# Designing a minibinder for a DUF3467 protein

How does a small protein grip a surface that is part β-strand and part helix? Exposed strand backbone needs hydrogen-bond partners, nonpolar side chains need shelter from water, and charged groups are costly to bury. Our site, on a DUF3467 domain-containing protein from Variovorax, presents all three demands.

Target sequence: MSQPPQATYIDDLHAPQVFADEVSGYWVNAGCVHITFDASRVDHSSDRCPVQRAAVLRVTLPIPIAQVLAVSLYDFLKQRGLAPSPGNGH

Starting binder, 71 residues: EISFRGRFSSPKEALEELKEAAKESEENLAVIMIMIFLGILQFERNGDDDDEEVLEELFELFEEIYEELNQ

The predicted pose of the binder on its target:
């Protein structure tokens, strides 16, 4: 049984760089997870400068990739003491 | 086809909704895990002591899902 060539990694400096500080929502459909990210923005065109939420990025991941991301991100944060704690106190 | 909001108004609402979603399909588990993770961080920042028991239940659900995805 033949195997495909091993893919190489390319760090493309033109890849989008996006700041987001919240997730707007998730949609599970047709074997994929769709995630919408948002960020708070101040509307300086108004006298009061109200804070608004704006969608800034949408990412679509096949479900197996979404599962790997969830587990690996939690593991990474837990190793650094940054994972959530339910008030264990110690 | 299931959609979830990124935030909950309370820990109790989160627990009820996410438990039900976990029963529906393994396809939801990654999303549920992420939502609990982010939700606990948000609710702990707000610091309502009355919610502590519900937050512990949320974390227990999170751990069950983590173990299932890691098997």
């Amino acid at each position: 049984m033949s195997q495909p060539p091993q893919a190489t990694y390319i760090d493309d400096l033109h890849a989008p760089q996006v700041f987001a500080d919240e997730v707007s929502g998730y949609w599970v459909n047709a074997g994929c997870v769709h995630i919408t990210f948002d960020a708070s923005r101040v509307d300086h065109s108004s006298d009061r400068c109200p804070v608004q939420r704006a969608a800034v990025l949408r990412v679509t991941l096949p479900i197996p990739i979404a599962q790997v991301l969830a587990v690996s991100l939690y593991d990474f944060l837990k190793q650094r003491g940054l994972a959530p704690s339910p008030g264990n106190g110690h | 086809e299931i959609s979830f909001r990124g935030r909950f108004s309370s820990p109790k609402e989160a627990l009820e909704e996410l438990k039900e979603a976990a029963k529906e399909s393994e396809e939801n588990l990654a999303v549920i895990m992420i939502m609990i993770f982010l939700g606990i961080l948000q609710f702990e920042r707000n610091g309502d002591d009355d919610d502590e028991e519900v937050l512990e239940e949320l974390f227990e659900l999170f751990e069950e899902i983590y173990e299932e995805l890691n098997q």

Every structure and binding verdict here comes from computation, with no experimental measurement behind it.

Initially, the binder's first strand pairs with the target's strand around Tyr26 and Val28. Its second helix lies between that sheet and the target helix bearing Ala66, Ala70 and Tyr74, while its third helix reaches the target's Tyr74 and Pro86. Mutations always belong to the binder, and each variant is compared with the incumbent, the best design so far.

## A30G, V31A and G39T

What happens when two side chains in the second helix shrink and another grows?

Prediction: The variant is expected to be a stronger binder, and becomes the incumbent. Ala30 rested against the target's Ala66 and Gln67, which Gly30 only grazes. Val31 met target Tyr26 and Val33; Ala31 meets Val33 and Ile63. Thr39 adds a faint contact with target Tyr26. The binder's Phe37 now reaches target Leu73, so smaller residues may let the helix settle closer, though no single mutation can be credited.

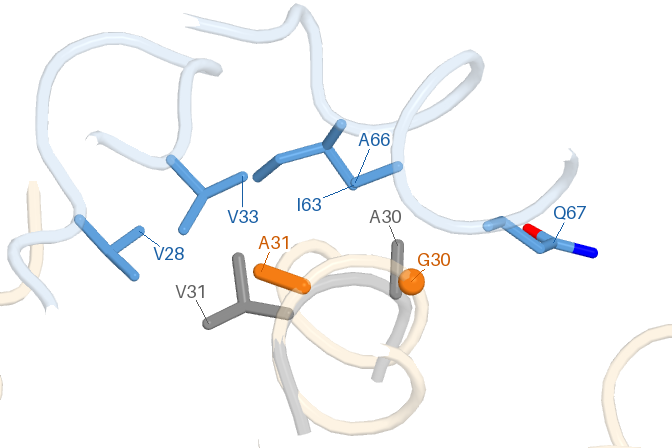
V31A and A30G near target Val33, Ile63 and Ala66, with the old binder laid onto the new pose; old side chains are gray, new ones orange and target residues blue. In every panel, a dashed line is a polar contact in that particular model; the text goes by what most predictions agree on, which may be fewer bonds.

## I2F, G6L and I34L

Does extra bulk around the first strand help, alongside a reshaped helix residue?

Prediction: This combination outperforms the incumbent in silico and replaces it. Phe2, like isoleucine, only brushes target Val28. Leu6 forms a backbone hydrogen bond with target Tyr26, and the binder's Phe4 forms one with Val28, suggesting altered strand pairing. At position 34, leucine keeps isoleucine's contacts with target Leu69 and Ala70 but exchanges Ile35 for Ala66. Either region could supply the gain.

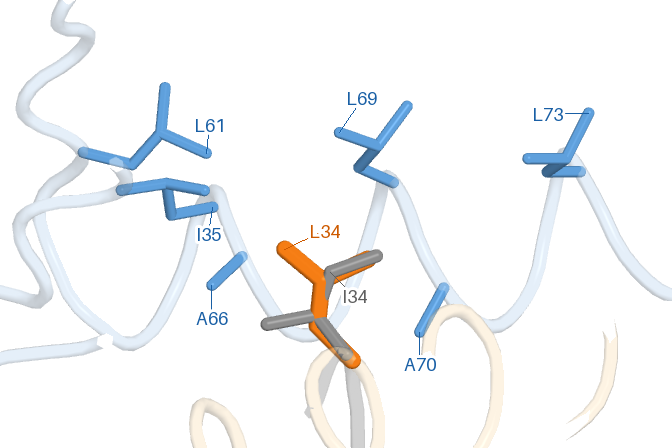
I34L among target Ile35, Ala66, Leu69 and Ala70.

## R5S, G30R and F37E

Can the second helix carry new charges while the strand gives one up?

Prediction: These mutations are predicted to destabilize the complex, so the incumbent stays. Ser5 loses arginine's contact with target Trp27, and Arg30 leans on target Gln67. Glu37 hydrogen-bonds to the backbone of target Tyr74 but gives up phenylalanine's contacts with Leu77 and Pro84. A carboxylate is probably a poor substitute for a ring in such nonpolar surroundings.

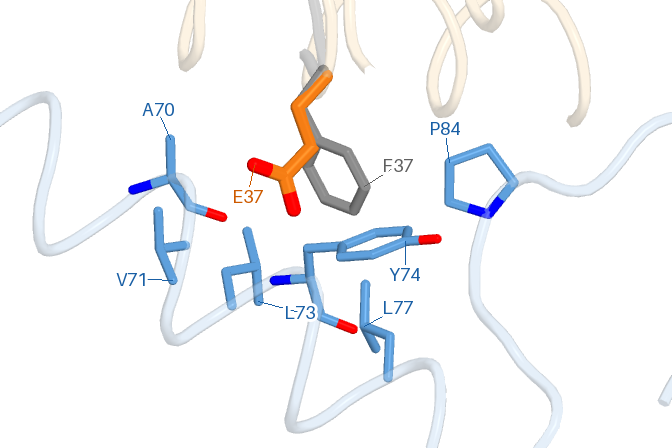
F37E beside target Leu73, Tyr74, Leu77 and Pro84.

## A31I, Q42K and E44M

What do two more hydrophobic side chains and a lysine bring?

Prediction: A much weaker binder is expected, and the variant is dropped. Ile31 adds target Val28 and Cys32 to alanine's neighbors. Lys42 makes a salt bridge with target Glu22 but lacks glutamine's hydrogen bond to the Val23 backbone. Met44, like glutamate, touches target Pro84. Strand pairing also shifts, so isoleucine's extra contacts may reflect crowding.

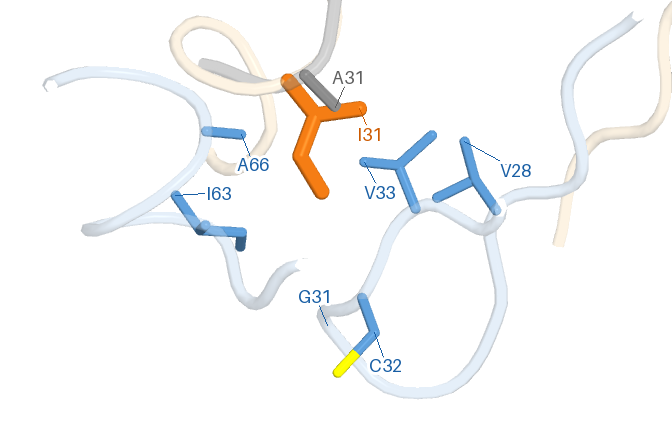
A31I among target Val28, Cys32, Val33 and Ile63.

## R5Y, M33L and M35G

How does the binder fare with a new aromatic ring and two methionines replaced?

Prediction: It underperforms in silico, leaving the incumbent in place. Tyr5 preserves arginine's contact with target Trp27, and Leu33 sits more firmly against target Ala70 than methionine did. Gly35 makes a backbone hydrogen bond to target Tyr26 but has no side chain to cover the ring. That lost cover, or glycine's poor helix propensity, could explain the decline.

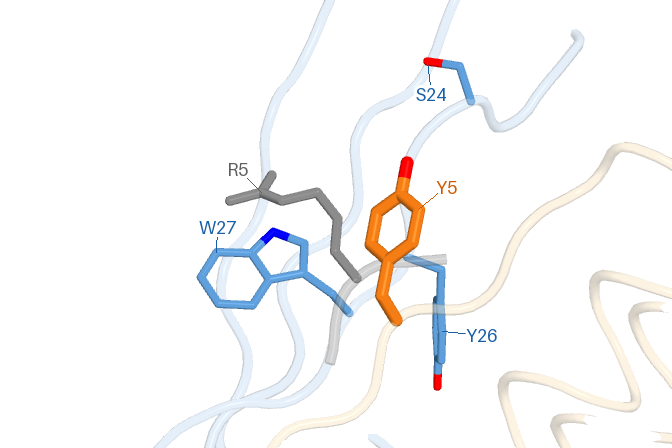
R5Y beside target Ser24, Tyr26 and Trp27.

## L34W, T39F and N70S

Is there room for two more rings, with a serine near the binder's end?

Prediction: The variant is expected to be a far weaker binder and is set aside. No reliable bound arrangement emerges, so only the old contacts can guide us. Leu34 fitted against target Ala66, Leu69 and Ala70, where tryptophan may be too large. Thr39 and Asn70 only skimmed target Tyr26 and Gln67, respectively, although a new ring at 39 could also clash.

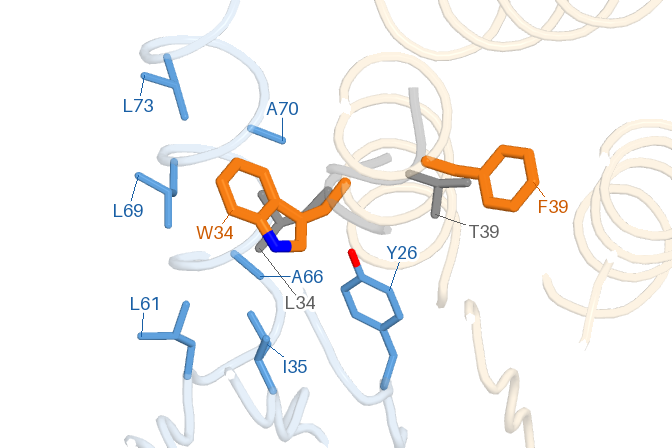
L34W and T39F with target Tyr26, Ala66, Leu69 and Ala70.

## F4I, G30V and L69T

What follows from three β-branched replacements?

Prediction: Together they are predicted to destabilize the complex, and none is kept. Ile4 retains phenylalanine's backbone bond and contact with target Val28, and Thr69 touches target Gln67 as leucine did. Val30 presses against Gln67, while the binder's Ala31 loses target Val33. Arg30 came with the same loss, hinting that a side chain here props the helix away.

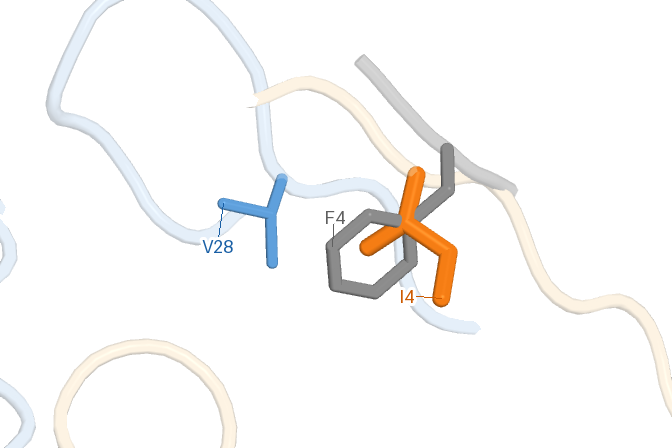
F4I next to target Val28.

## F8Y, E44L and F59L

What if one ring gains a hydroxyl and two other positions become leucine?

Prediction: In silico the variant performs about as well as the incumbent, which stays. Tyr8 loses phenylalanine's contact with target Tyr26, while Leu44 keeps glutamate's with target Pro84. In the third helix, Leu59 trades target Tyr74 for Pro84 and retains Pro86. These positions may be tolerant, or their effects may cancel.

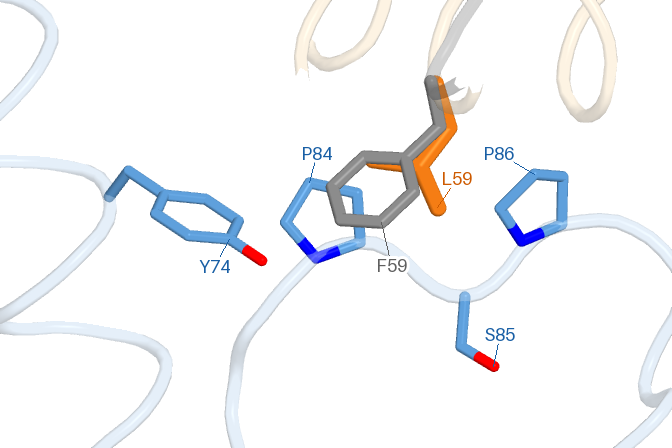
F59L near target Tyr74, Pro84 and Pro86.

## E27Q and L38K

Does it matter if the second helix loses an acid and gains a base?

Prediction: The pair is predicted to destabilize the complex severely and is discarded. The variant has no dependable docked position. Glu27 had only brushed target Ile63, while Leu38 lay lightly against target Val23, Tyr26 and Ile35. Burying lysine's charge there is the likelier problem, since even a loosely touching residue can face a water-poor space.

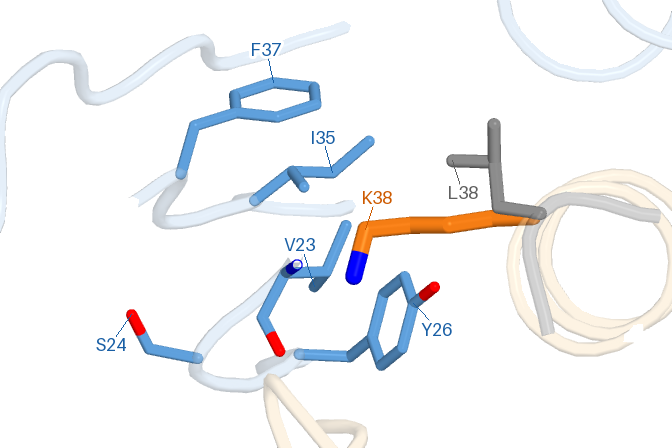
L38K near target Val23, Tyr26 and Ile35, with the variant laid onto the earlier design's pose.

## N46K and F59I

What about lysine farther along that helix, with isoleucine in the third?

Prediction: The result is expected to be a stronger binder and takes over as incumbent. Asn46 had no lasting partner, whereas Lys46 forms a salt bridge with target Glu22, though the binder's Arg45 loses its own bridge to that residue. Ile59 leaves target Tyr74 and lies along Pro84, Ser85 and Pro86. Charge pairing and a better fit to this loop are both plausible contributors.

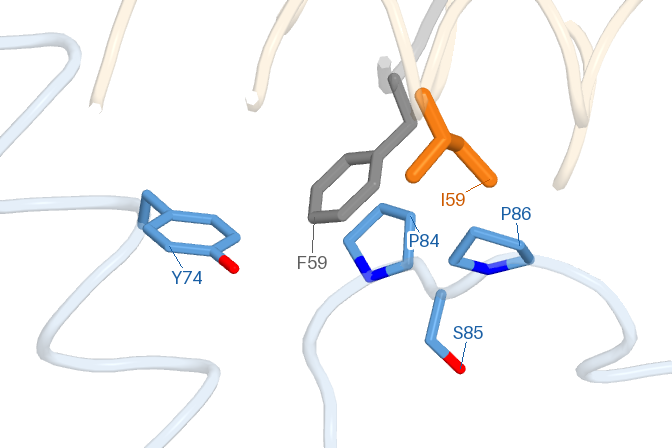
F59I alongside target Tyr74, Pro84, Ser85 and Pro86.

## E1K, A31V and R45L

How does restoring valine combine with reversing one charge and removing another?

Prediction: The variant underperforms by a wide margin in silico and is not retained. Lys1 loses glutamate's hydrogen bond to the backbone of target Ala30. Leu45 gives up arginine's salt bridge and hydrogen bond with target Asp21. Val31 touches the same target residues as alanine, Val33 and Ile63, so the lost polar bonds are the visible cost, though crowding at 31 may contribute.

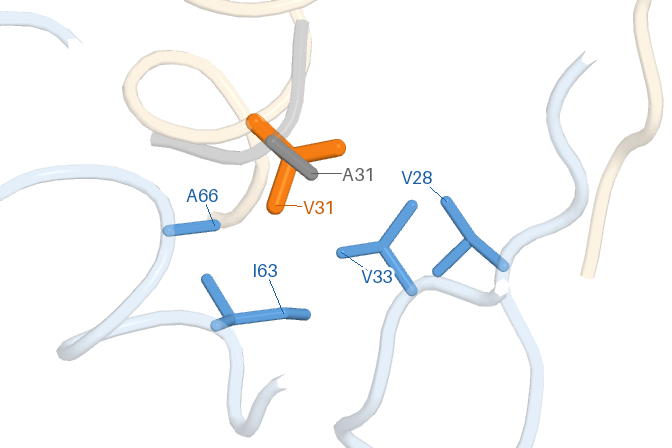
A31V among target Val28, Val33, Ile63 and Ala66.

## A31R and L69I

Can a long, flexible side chain serve at 31, with isoleucine at 69?

Prediction: A far weaker binder is expected, so the incumbent holds. No trustworthy complex is modelled. Ala31 nestled against target Val33 and Ile63, which offer arginine no countercharge and probably little room. Replacing the binder's Leu69, which touched target Gln67, with its isomer seems the milder change.

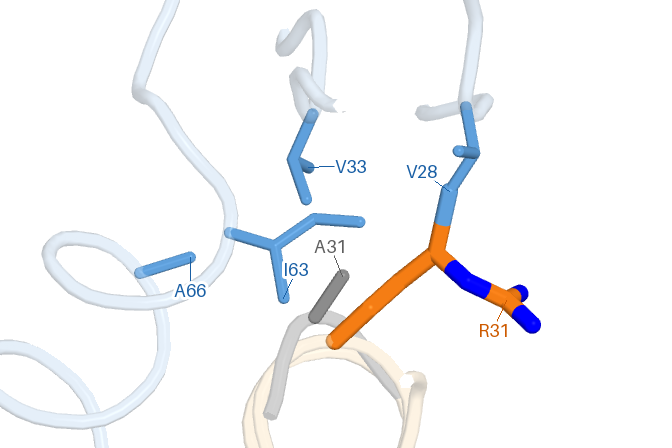
A31R facing target Val28, Val33, Ile63 and Ala66.

## S3I, F8G and N70K

What comes of a greasier strand, a ring removed and a lysine near the end?

Prediction: These mutations are predicted to stabilize the complex and are carried forward. Ser3 touched target Asn29; Ile3 instead lies against Trp27, offering a strand-favoring hydrocarbon to the indole ring. Gly8 gives up target Tyr26, and Lys70 loses asparagine's faint contact with target Val71. The binder's Met35 gains a backbone hydrogen bond to Tyr26 and contact with target Val28. Ile3 is an appealing explanation, but its effect is not isolated.

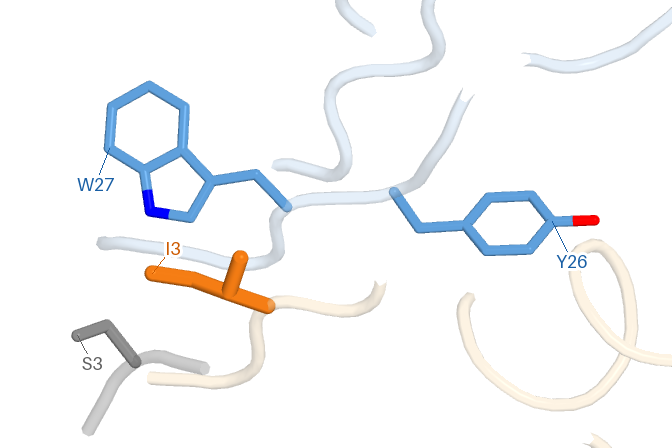
S3I beside target Tyr26 and Trp27, with the old binder laid onto the new pose.

## G30S, L38D and E44W

Will the second helix accept a hydroxyl, a relocated acid and an indole?

Prediction: This variant falls far short of the incumbent in silico and is dropped. Its placement on the target is uncertain. Leu38 had contacted target Val23 and Ile35, and aspartate, like lysine earlier, would bring charge to that nonpolar patch. Ser30 adds bulk near target Ala66, and Trp44 replaces a glutamate beside target Pro84, so the blame may be shared.

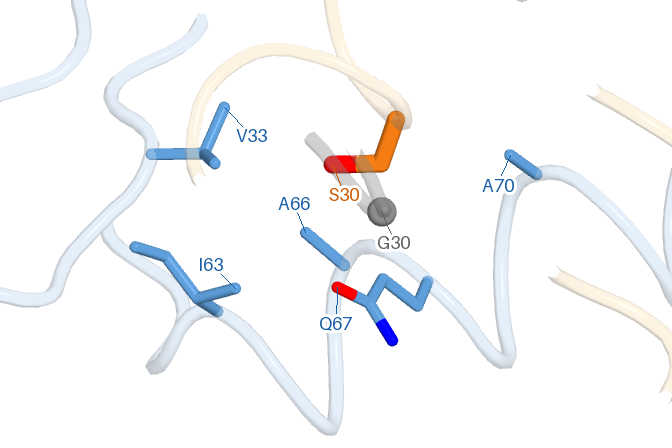
G30S near target Ile63, Ala66, Gln67 and Ala70.

## G30S, L34F and I59Q

How does the same serine fare with phenylalanine at 34 and glutamine at 59?

Prediction: The complex is predicted to be greatly destabilized, and the incumbent remains. No convincing binding mode is found. Phenylalanine may overfill Leu34's space by target Ala66, Leu69 and Ala70, echoing tryptophan. Glutamine puts a polar group where Ile59 met the target's prolines. Both Ser30 variants fare badly, but neither tests serine alone.

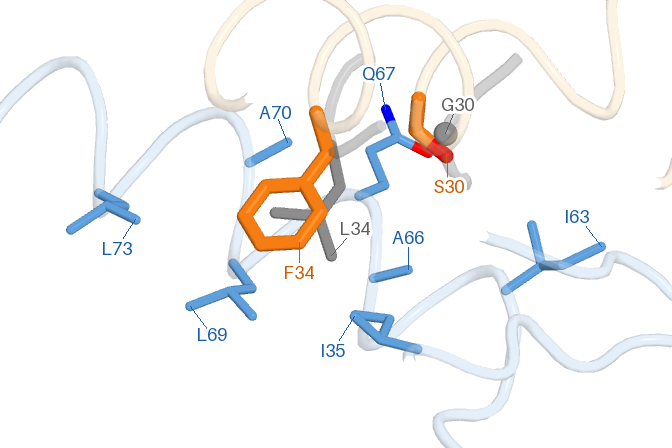
L34F and G30S with target Ala66, Gln67, Leu69 and Ala70.

## F37K and Q42W

What if an aromatic position turns polar and a polar one turns aromatic?

Prediction: The variant is expected to be a much weaker binder and is rejected. With no credible pose to inspect, consider what is removed. Phe37 covered target Leu73, Tyr74, Leu77 and Pro84, a surface unlikely to welcome lysine any more than glutamate. Gln42 touched target Glu22 and hydrogen-bonded to the Val23 backbone, an arrangement tryptophan may be unable to reproduce.

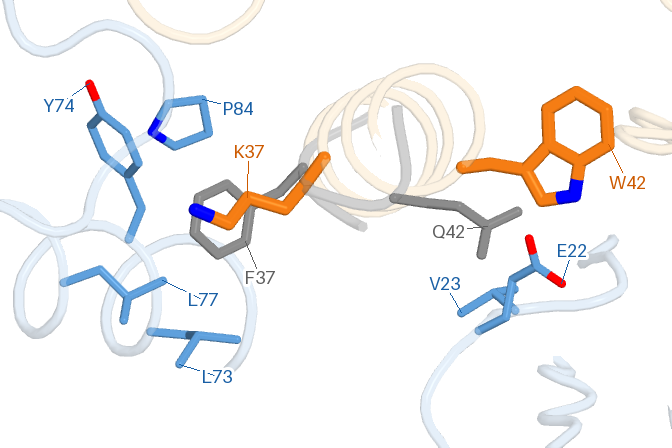
F37K and Q42W with target Glu22, Val23, Leu73, Tyr74 and Leu77.

## F37W and F62L

Can one phenylalanine grow while another shrinks?

Prediction: The pair underperforms in silico and is not adopted. Trp37 touches the same target residues as phenylalanine, and Leu62 still meets target Tyr74. The binder's Leu41 loses target Pro84, perhaps through a small displacement, but the contacts do not clearly explain the outcome.

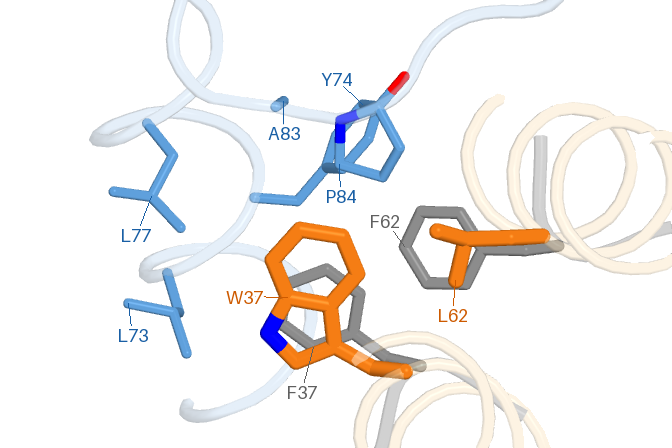
F37W and F62L near target Leu73, Tyr74, Leu77 and Pro84.

## E27D and F62Y

What do a shorter acid and an added hydroxyl do?

Prediction: They are predicted to destabilize the complex, and the incumbent stands. Asp27, like glutamate, only skims target Ile63. Tyr62 keeps contact with target Tyr74 and adds a hydrogen bond to the Ala70 backbone. However, the binder's Phe37 loses target Pro84, and its Leu69 loses a backbone hydrogen bond to target Gln67. Accommodating the hydroxyl may cost more than its bond repays.

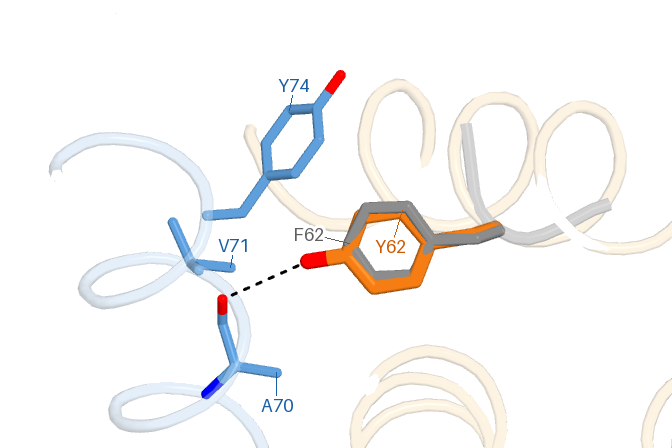
F62Y beside target Ala70, Val71 and Tyr74.

## The resulting design

The best design overall is the S3I, F8G and N70K variant, which also inherits A30G, V31A, G39T, I2F, G6L, I34L, N46K and F59I. It is expected to be a much stronger binder than the starting design, and its interface is modelled with confidence.

Final sequence: EFIFRLRGSSPKEALEELKEAAKESEENLGAIMLMIFLTILQFERKGDDDDEEVLEELIELFEEIYEELKQ

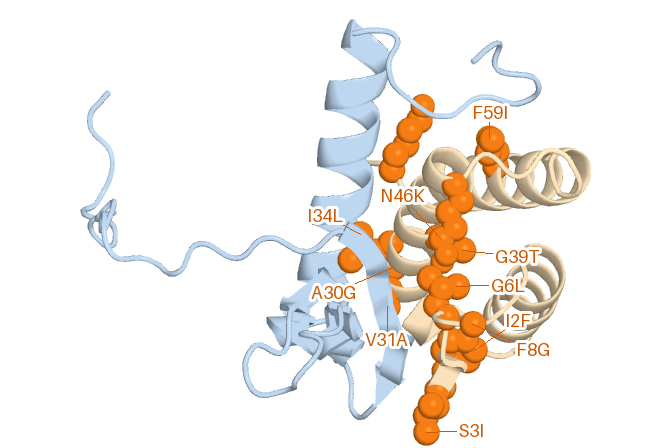
The whole final complex, with the target pale blue, the binder pale orange and side chains that differ from the start as orange spheres.

## What does this target want?

Because mutations came in groups, these preferences are inferences. The predictions favor a binder strand that pairs with the backbone of target Ser24, Tyr26 and Val28, with a hydrophobic residue such as Ile3 against Trp27.

Along the binder's second helix, they favor graded sizes: tiny Gly30 and Ala31 near target Ile63, Ala66 and Val33; Leu34 against target Leu69 and Ala70; Met35 over target Tyr26; Phe37 on target Leu73, Tyr74 and Leu77; and Leu38 by target Val23 and Ile35. At the rim, the binder's Gln42, Arg45 and Lys46 supply polar and positive partners for target Asp21, Glu22 and the Val23 backbone. In the third helix, Ile59 follows the target's proline-rich loop, while Phe62 and Tyr66 meet target Tyr74.

The predictions disfavor larger residues at binder positions 30 and 31, aromatic rings at 34, and charges at 31, 37 or 38. They also give no reason to add a contact or hydrogen bond at the expense of the surrounding fit.